# Side-chain changes in a minibinder against an Alteromonadaceae HPP family protein

The starting design was a 76-residue minibinder that lay with its second and third helices against an HPP family protein from Alteromonadaceae. Structures and binding effects here are all model predictions, and experiments might disagree.

Target: MYTATDLMTTELNALSLKASIFDAIQLSKDNNIRNIPVVDDQGHLLGVISQKSLFNKTMHMLALYGTEYSVKLEQETSVKEVLETDYLTAQESTSLDDIIPLFKGNNHGCLPVIDADNKLKGFITSGNFVDFCERLLLNNQLITSPAV

Starting binder: HKLGPEEQREKNRALVAEFERDLQEFLKNGTPEQKQDAQENIDFLKRQAPYIPASQMKGILKRAFYLFKILKGNNQ

This is the structural model for those sequences.
């Protein structure tokens, strides 16, 4: 039986609530990631930042306050202002059969994986499903090798 | 030295039109999703343009292009 631990990414680029919108923009740029988990000092999941929320917030600040002041605001505004909390989660033991409807129900293109104490353990995206399917196909060898 | 309200709006419309052309050129080989995201950004800026001082508009558009490139675009 496959579980969340068979799908999830464990190398996480998480931020804390001490992080600014500027820090989130930089992390997204430097790592080319679309969704950033936010955790407290003990690793508990507080929420997720999407590129869409981040873009929309920065554009509204820019239009309202102009370039100079909006850049200052990006550095001074907590990621709490763009934190999304209306997401579903899985646990490490959650079966693949249960993960699929949770992932489809999230509308964020991501599914955080937490433990019983709400500590962030992993993250599942569409790429993880693709990678998992690739591993299954290689292990199952449904086609003989010369016909690739 | 200060433009009247009508002159500011006309200047802002011209600047947004230039921005639209530049962004479309940047994305000429972009994905349909990138092109849709760009159009939403352009439409938002068109809605805000009447309320933005003309003296700030060019800087705002430059920053908007930068943010689009790093948050929404993977294409140069």
């Amino acid at each position: 039986m496959y579980t969340a631990t068979d799908l999830m990414t464990t190398e996480l680029n998480a931020l804390s609530l001490k992080a600014s919108i500027f820090d989130a923009i930089q992390l997204s740029k430097d790592n080319n990631i679309r969704n950033i988990p936010v955790v407290d000092d003990q690793g508990h999941l507080l929420g997720v930042i999407s590129q869409k929320s981040l873009f929309n917030k920065t554009m509204h600040m820019l239009a309202l306050y102009g370039t100079e002041y909006s850049v200052k605001l990006e550095q001074e505004t907590s990621v709490k202002e763009v934190l999304e909390t209306d997401y579903l989660t899985a646990q490490e033991s959650t079966s693949l059969d249960d993960i699929i409807p949770l992932f489809k129900g999230n509308n964020h293109g991501c599914l955080p994986v937490i433990d019983a104490d709400n500590k962030l353990k992993g993250f599942i995206t569409s790429g993880n499903f693709v990678d998992f399917c690739e591993r299954l196909l290689l292990n199952n060898q449904l086609i003989t090798s010369p016909a690739v | 030295h200060k433009l009247g309200p009508e002159e500011q709006r006309e200047k802002n419309r011209a600047l947004v039109a230039e921005f639209e052309r530049d962004l479309q050129e940047f994305l000429k080989n972009g994905t349909p999703e990138q092109k849709q995201d760009a159009q939403e950004n352009i439409d938002f800026l068109k809605r805000q343009a009447p309320y933005i001082p003309a003296s700030q508009m060019k800087g705002i558009l430059k920053r908007a292009f930068y943010l689009f490139k790093i948050l929404k675009g993977n294409n140069q």

Binder N41, F68, L71 and K72 gathered around target F55, while binder F44, L45 and A64 covered target M59. Nearby, binder R63 formed a salt bridge with target E74, and the backbone of binder G59 and I60 hydrogen-bonded to target T67.

## Round 1: L45Y + L71F

This variant tied with the start on predicted affinity. Binder F71 kept leucine's contacts and added target I25, but binder Y45 only grazed target M59, where leucine had rested. A gain may have offset a loss. Neither change was kept.

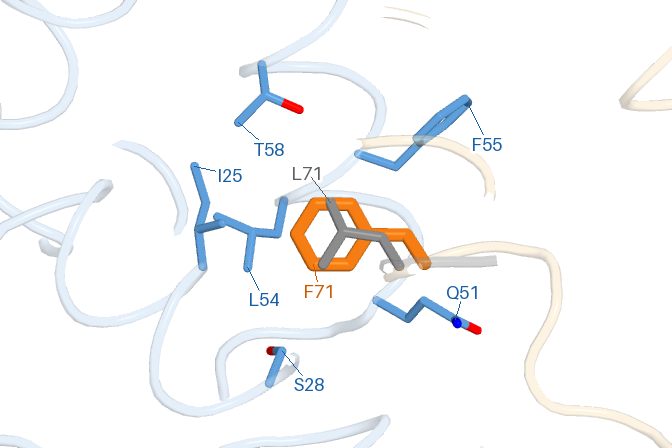
L71F near target I25, Q51, L54 and F55, with the old side chain gray, the new one orange and target residues blue. These views use one predicted model apiece and draw its polar contacts as dashes; the discussion ignores those that don't recur across predictions.

## Round 2: E33K + I70Y

E33K + I70Y made predicted binding far weaker, and both were dropped. Binder I70 had leaned on target K29, and binder E33 had brushed target R34. Charge repulsion or tyrosine's bulk could be responsible, but the variant could not be placed reliably enough to tell.

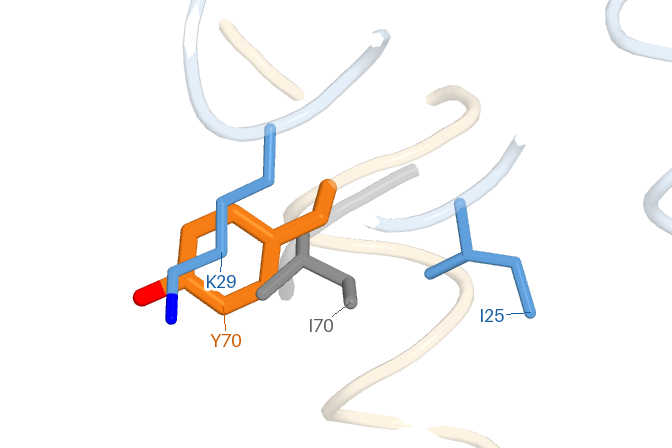
I70Y beside target I25 and K29.

## Round 3: N41Q + K72L

Predicted affinity increased greatly, and this became the running best. Binder Q41 stayed on target F55, while binder L72 touched target Q51 as well as F55. Binder E40 gained a salt bridge with target K52. Leucine plausibly suited the aromatic ring and removed a positive charge near K52, though the changes were not tested separately.

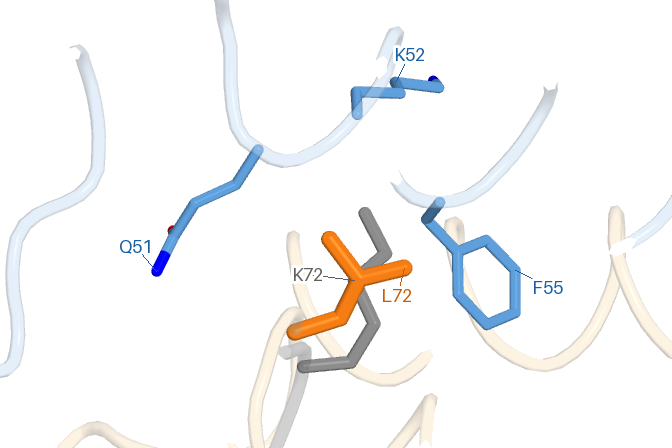
K72L among target Q51, K52 and F55.

## Round 4: H1Q + L45W

The model reported improved binding, and both changes were carried forward. Binder position 1 stayed off the interface. Where binder L45 had reached only target M59, tryptophan spanned M59, L62 and A63, and binder L67 settled against target I25, T58 and M59. Broader nonpolar coverage is the likely explanation, although binder I60 let go of target L62.

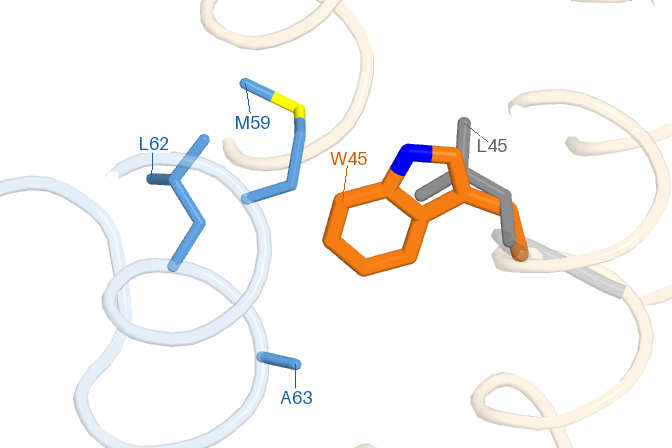
L45W against target M59, L62 and A63.

## Round 5: F44L + L72I

This variant was predicted to perform worse than the running best and was discarded. Binder F44 had covered target M59, H60 and A63, whereas leucine made no lasting contact. Binder I72 lost target Q51, and the binder's E40 salt bridge disappeared. Both replacements were still hydrophobic, so reach and shape probably mattered.

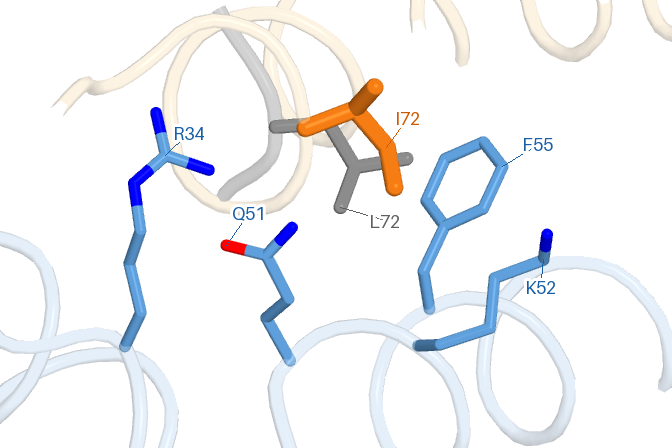
L72I near target R34, Q51, K52 and F55.

## Round 6: Q56S + L67Q

The model suggested that this pair hindered recognition, so it was dropped. Binder position 56 remained peripheral. Binder Q67 hydrogen-bonded to target Y69 and E74 but gave up leucine's contacts with target I25 and T58, and binder R63 lost its salt bridge. The new polar bonds apparently did not compensate.

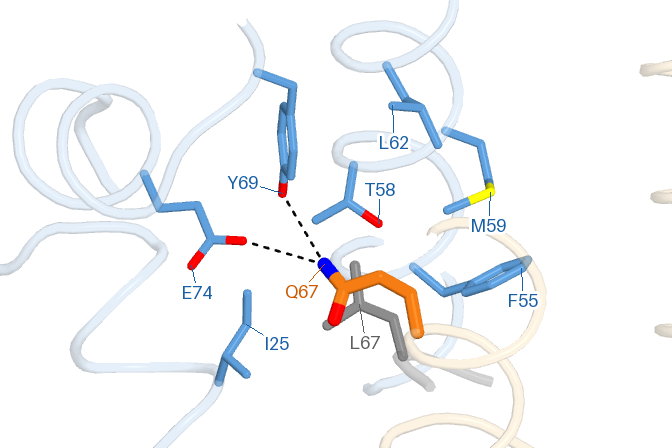
L67Q among target I25, F55, T58, M59, Y69 and E74.

## Round 7: Q48Y + A64E

Against the running best, this variant lost heavily on predicted affinity. Binder Y48 touched target A63, as glutamine had. Binder A64 had sat against target M59, and glutamate put a charge against both M59 and F55, which was probably costly on such a nonpolar surface. Binder G59 also lost its hydrogen bond to target T67.

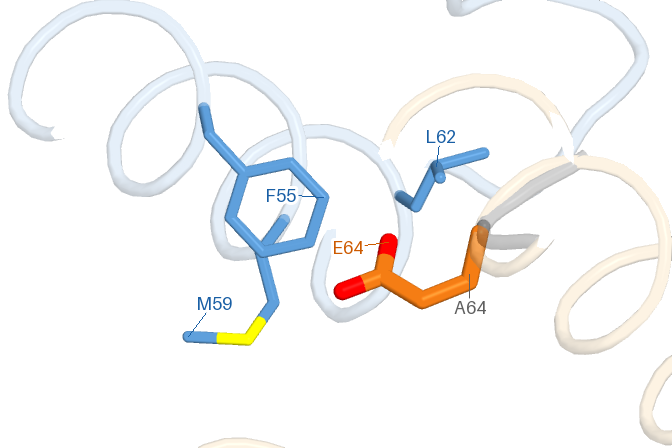
A64E beside target F55, M59 and L62.

## Round 8: I60L + I70S

These changes made computed binding much weaker. Binder L60 added target L62 to the existing G66 contact, while binder S70 scarcely reached target K29, which isoleucine had lain against. The binder's G59 hydrogen bond and R63 salt bridge both went, suggesting that helix 3 sat less well. Either change could have contributed.

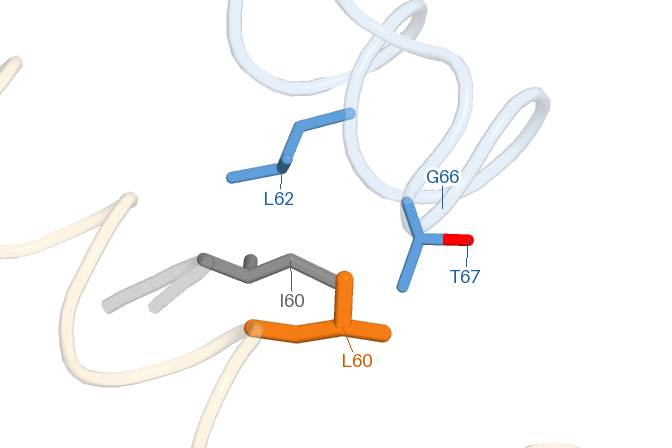
I60L near target L62, G66 and T67.

## Round 9: Q48F + L67K

Predicted affinity decreased relative to the running best. Binder F48 lost glutamine's contact with target A63. Binder K67 left target I25 and T58 and paired with target E74, while binder R63 lost that partner. As in round 6, a polar residue here seemed to compete with R63 while sacrificing nonpolar contact.

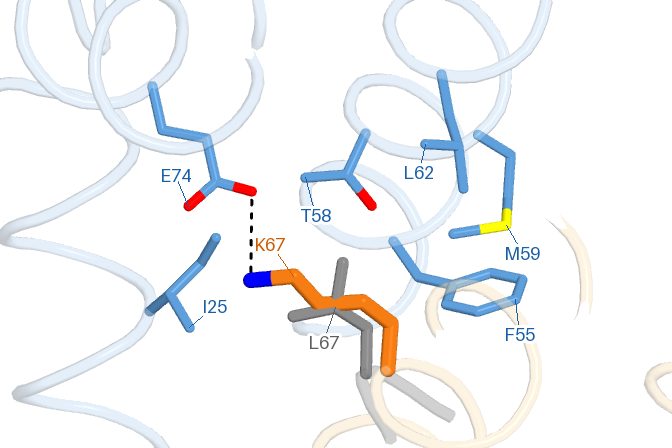
L67K among target I25, F55, T58, M59 and E74.

## Round 10: I60L + L72E

The model reported severely impaired binding. Binder L60 again reached target L62. Binder E72 kept target F55 and made a backbone hydrogen bond to target R34, but lost Q51 and K52. Binder F44 and W45 both came off target M59. Uncovering that methionine may explain the drop, though neither change can be singled out.

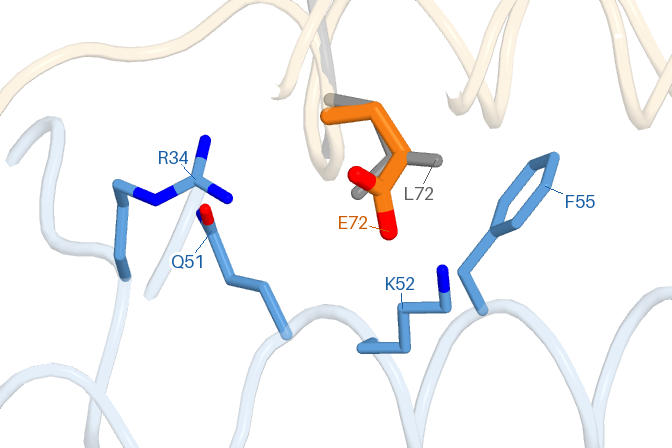
L72E near target R34, Q51, K52 and F55.

## Round 11: E33I + W45F

In the predictions, this variant did worse than the running best. Binder I33 lost glutamate's faint contact with target R34. Binder F45 held target M59 but not L62 or A63, presumably because its ring is smaller than tryptophan's. Binder I52 and I60 picked up those residues, apparently without making up the difference.

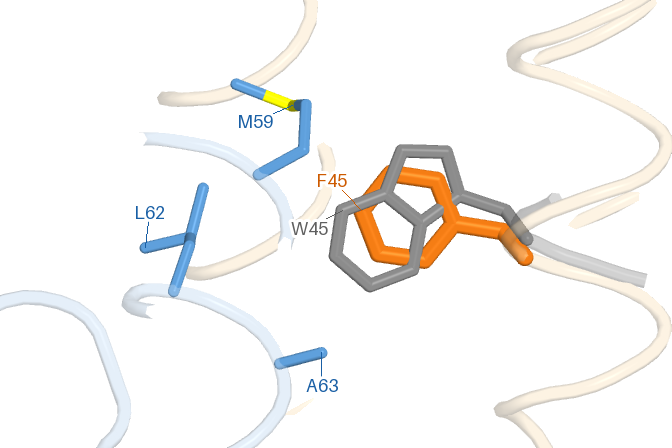
W45F against target M59, L62 and A63.

## Round 12: Q56H + I60F

The model suggested poorer recognition of the target. Binder H56 lost glutamine's light touch on target G66. Binder F60 kept G66 and added target A63, but the hydrogen bond from binder G59 to target T67 broke. The ring may have been too bulky beside this target loop.

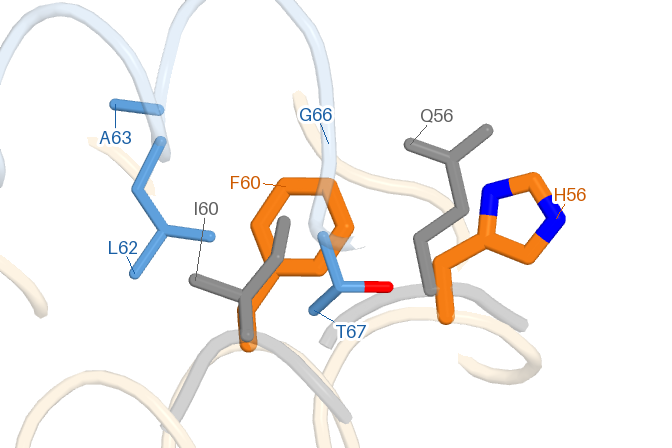
I60F and Q56H near target L62, A63, G66 and T67.

## Round 13: G4L + W45F

This variant lost to the running best on predicted affinity. Binder position 4 was away from the interface before and after, while binder F45 again gave up target L62 and A63. Seeing this with a different partner change strengthened the inference that tryptophan's breadth mattered.

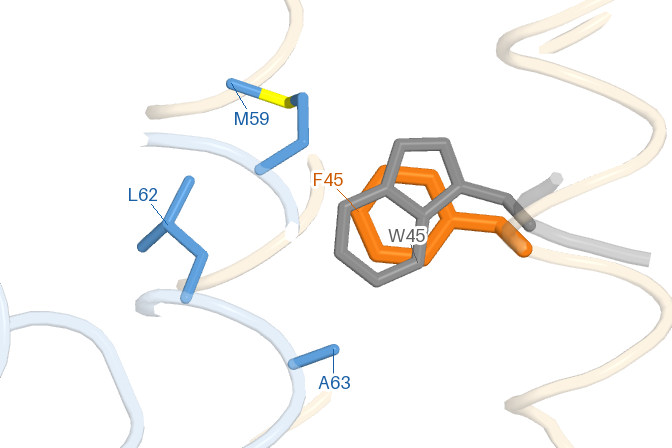
W45F beside target M59, L62 and A63.

## Round 14: E33D + F44H

E33D + F44H weakened predicted binding. Binder D33 no longer reached target R34. Binder H44 only skimmed target M59 and A63 and lost H60. Together with round 5, this suggests that the site favored a large nonpolar ring over a smaller or more polar group.

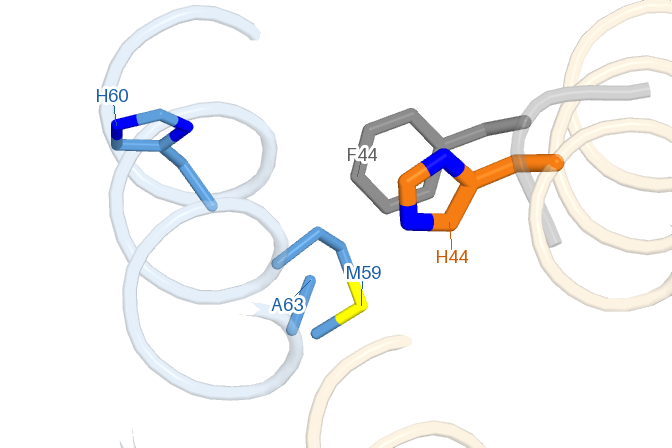
F44H near target M59, H60 and A63.

## Round 15: Q56H + I60Q

Predicted affinity was roughly maintained, and the running best stood. Binder H56 again made no lasting contact. Binder Q60 kept target G66, hydrogen-bonded to the backbone of target L62 and bonded to target T67 through its own backbone. Since round 12 shared Q56H, the comparison favored glutamine over phenylalanine at 60, perhaps because it could satisfy exposed backbone.

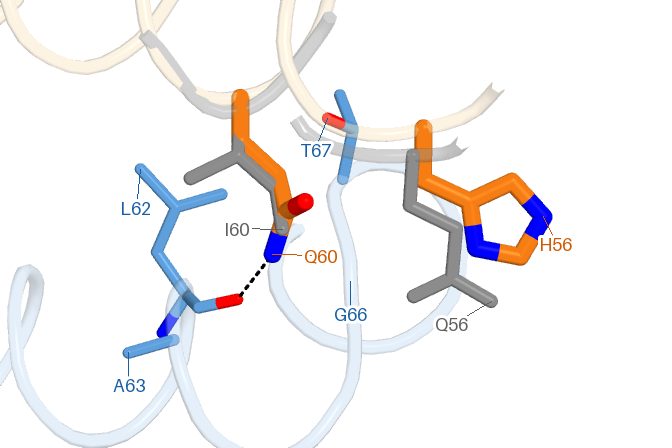
I60Q and Q56H near target L62, A63, G66 and T67.

## Round 16: Q8D + Q41N

The model reported improved binding, making this the running best. Binder position 8, in helix 1, stayed clear of the target. Restoring binder N41 kept target F55 but dropped a contact that glutamine had by then made with target M59. The contacts do not explain the gain, though it suggests that glutamine was not essential to round 3's advance.

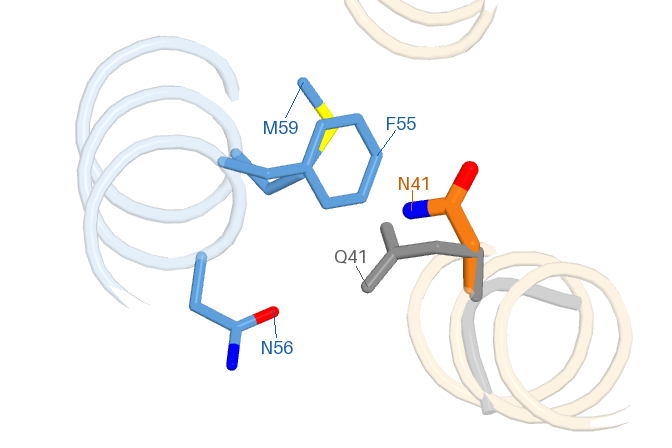
Q41N near target F55, N56 and M59.

## Round 17: E20A + N41A

This variant was predicted to perform on par with the running best and was not adopted. Binder position 20 was outside the interface, and binder A41 still touched target F55, so the amide seemed dispensable. The binder's backbone hydrogen bonds to target T67 disappeared without an evident net cost.

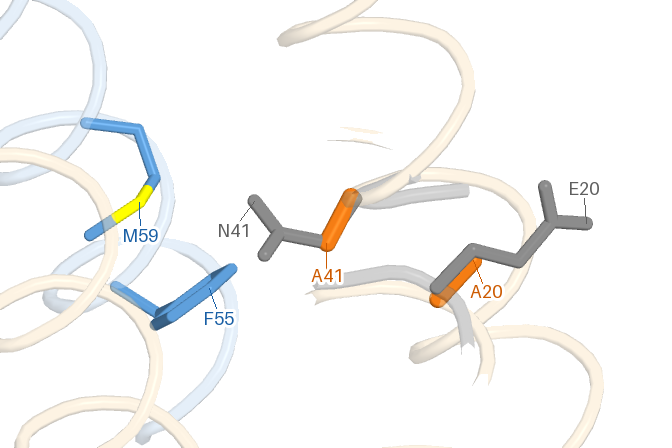
N41A and E20A, with target F55 and M59.

## The resulting design

The overall best came from round 16 and differed from the start by H1Q + Q8D + L45W + K72L. It had a confidently modelled interface and was predicted to bind far better than the starting design.

Final binder: QKLGPEEDREKNRALVAEFERDLQEFLKNGTPEQKQDAQENIDFWKRQAPYIPASQMKGILKRAFYLFKILLGNNQ

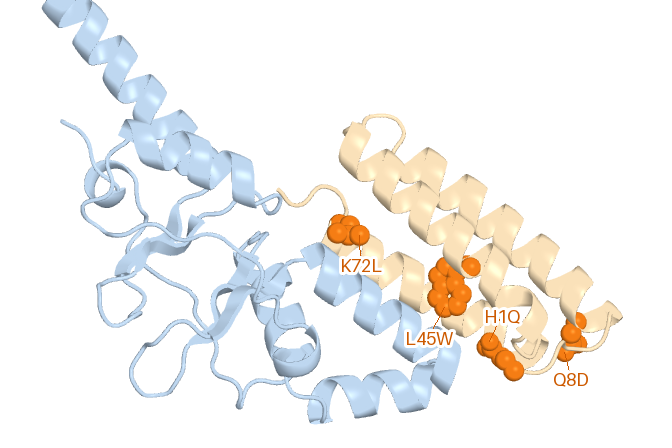
The final complex, with the target pale blue, the binder pale orange and side chains that differ from the start as orange spheres.

## What this target wants from a binder

The predictions favored broad nonpolar coverage of the target helix bearing F55, M59, L62 and A63. On binder helix 2, that meant phenylalanine at 44 and tryptophan at 45. On helix 3, it meant a small alanine at 64 and leucines at 67 and 72, with F68 and L71 completing the cover of target F55.

Charges suited the rim, where binder D37 and E40 paired with target K52, and binder R63 with target E74. Binder position 41 tolerated a small side chain, and 60 tolerated isoleucine or glutamine.

The predictions argued against smaller side chains at binder 44 or 45, polar ones at 67, glutamate at 64 or 72, leucine or phenylalanine at 60, and replacing I70. Every variant carried paired changes, so these preferences for individual positions remain inferences.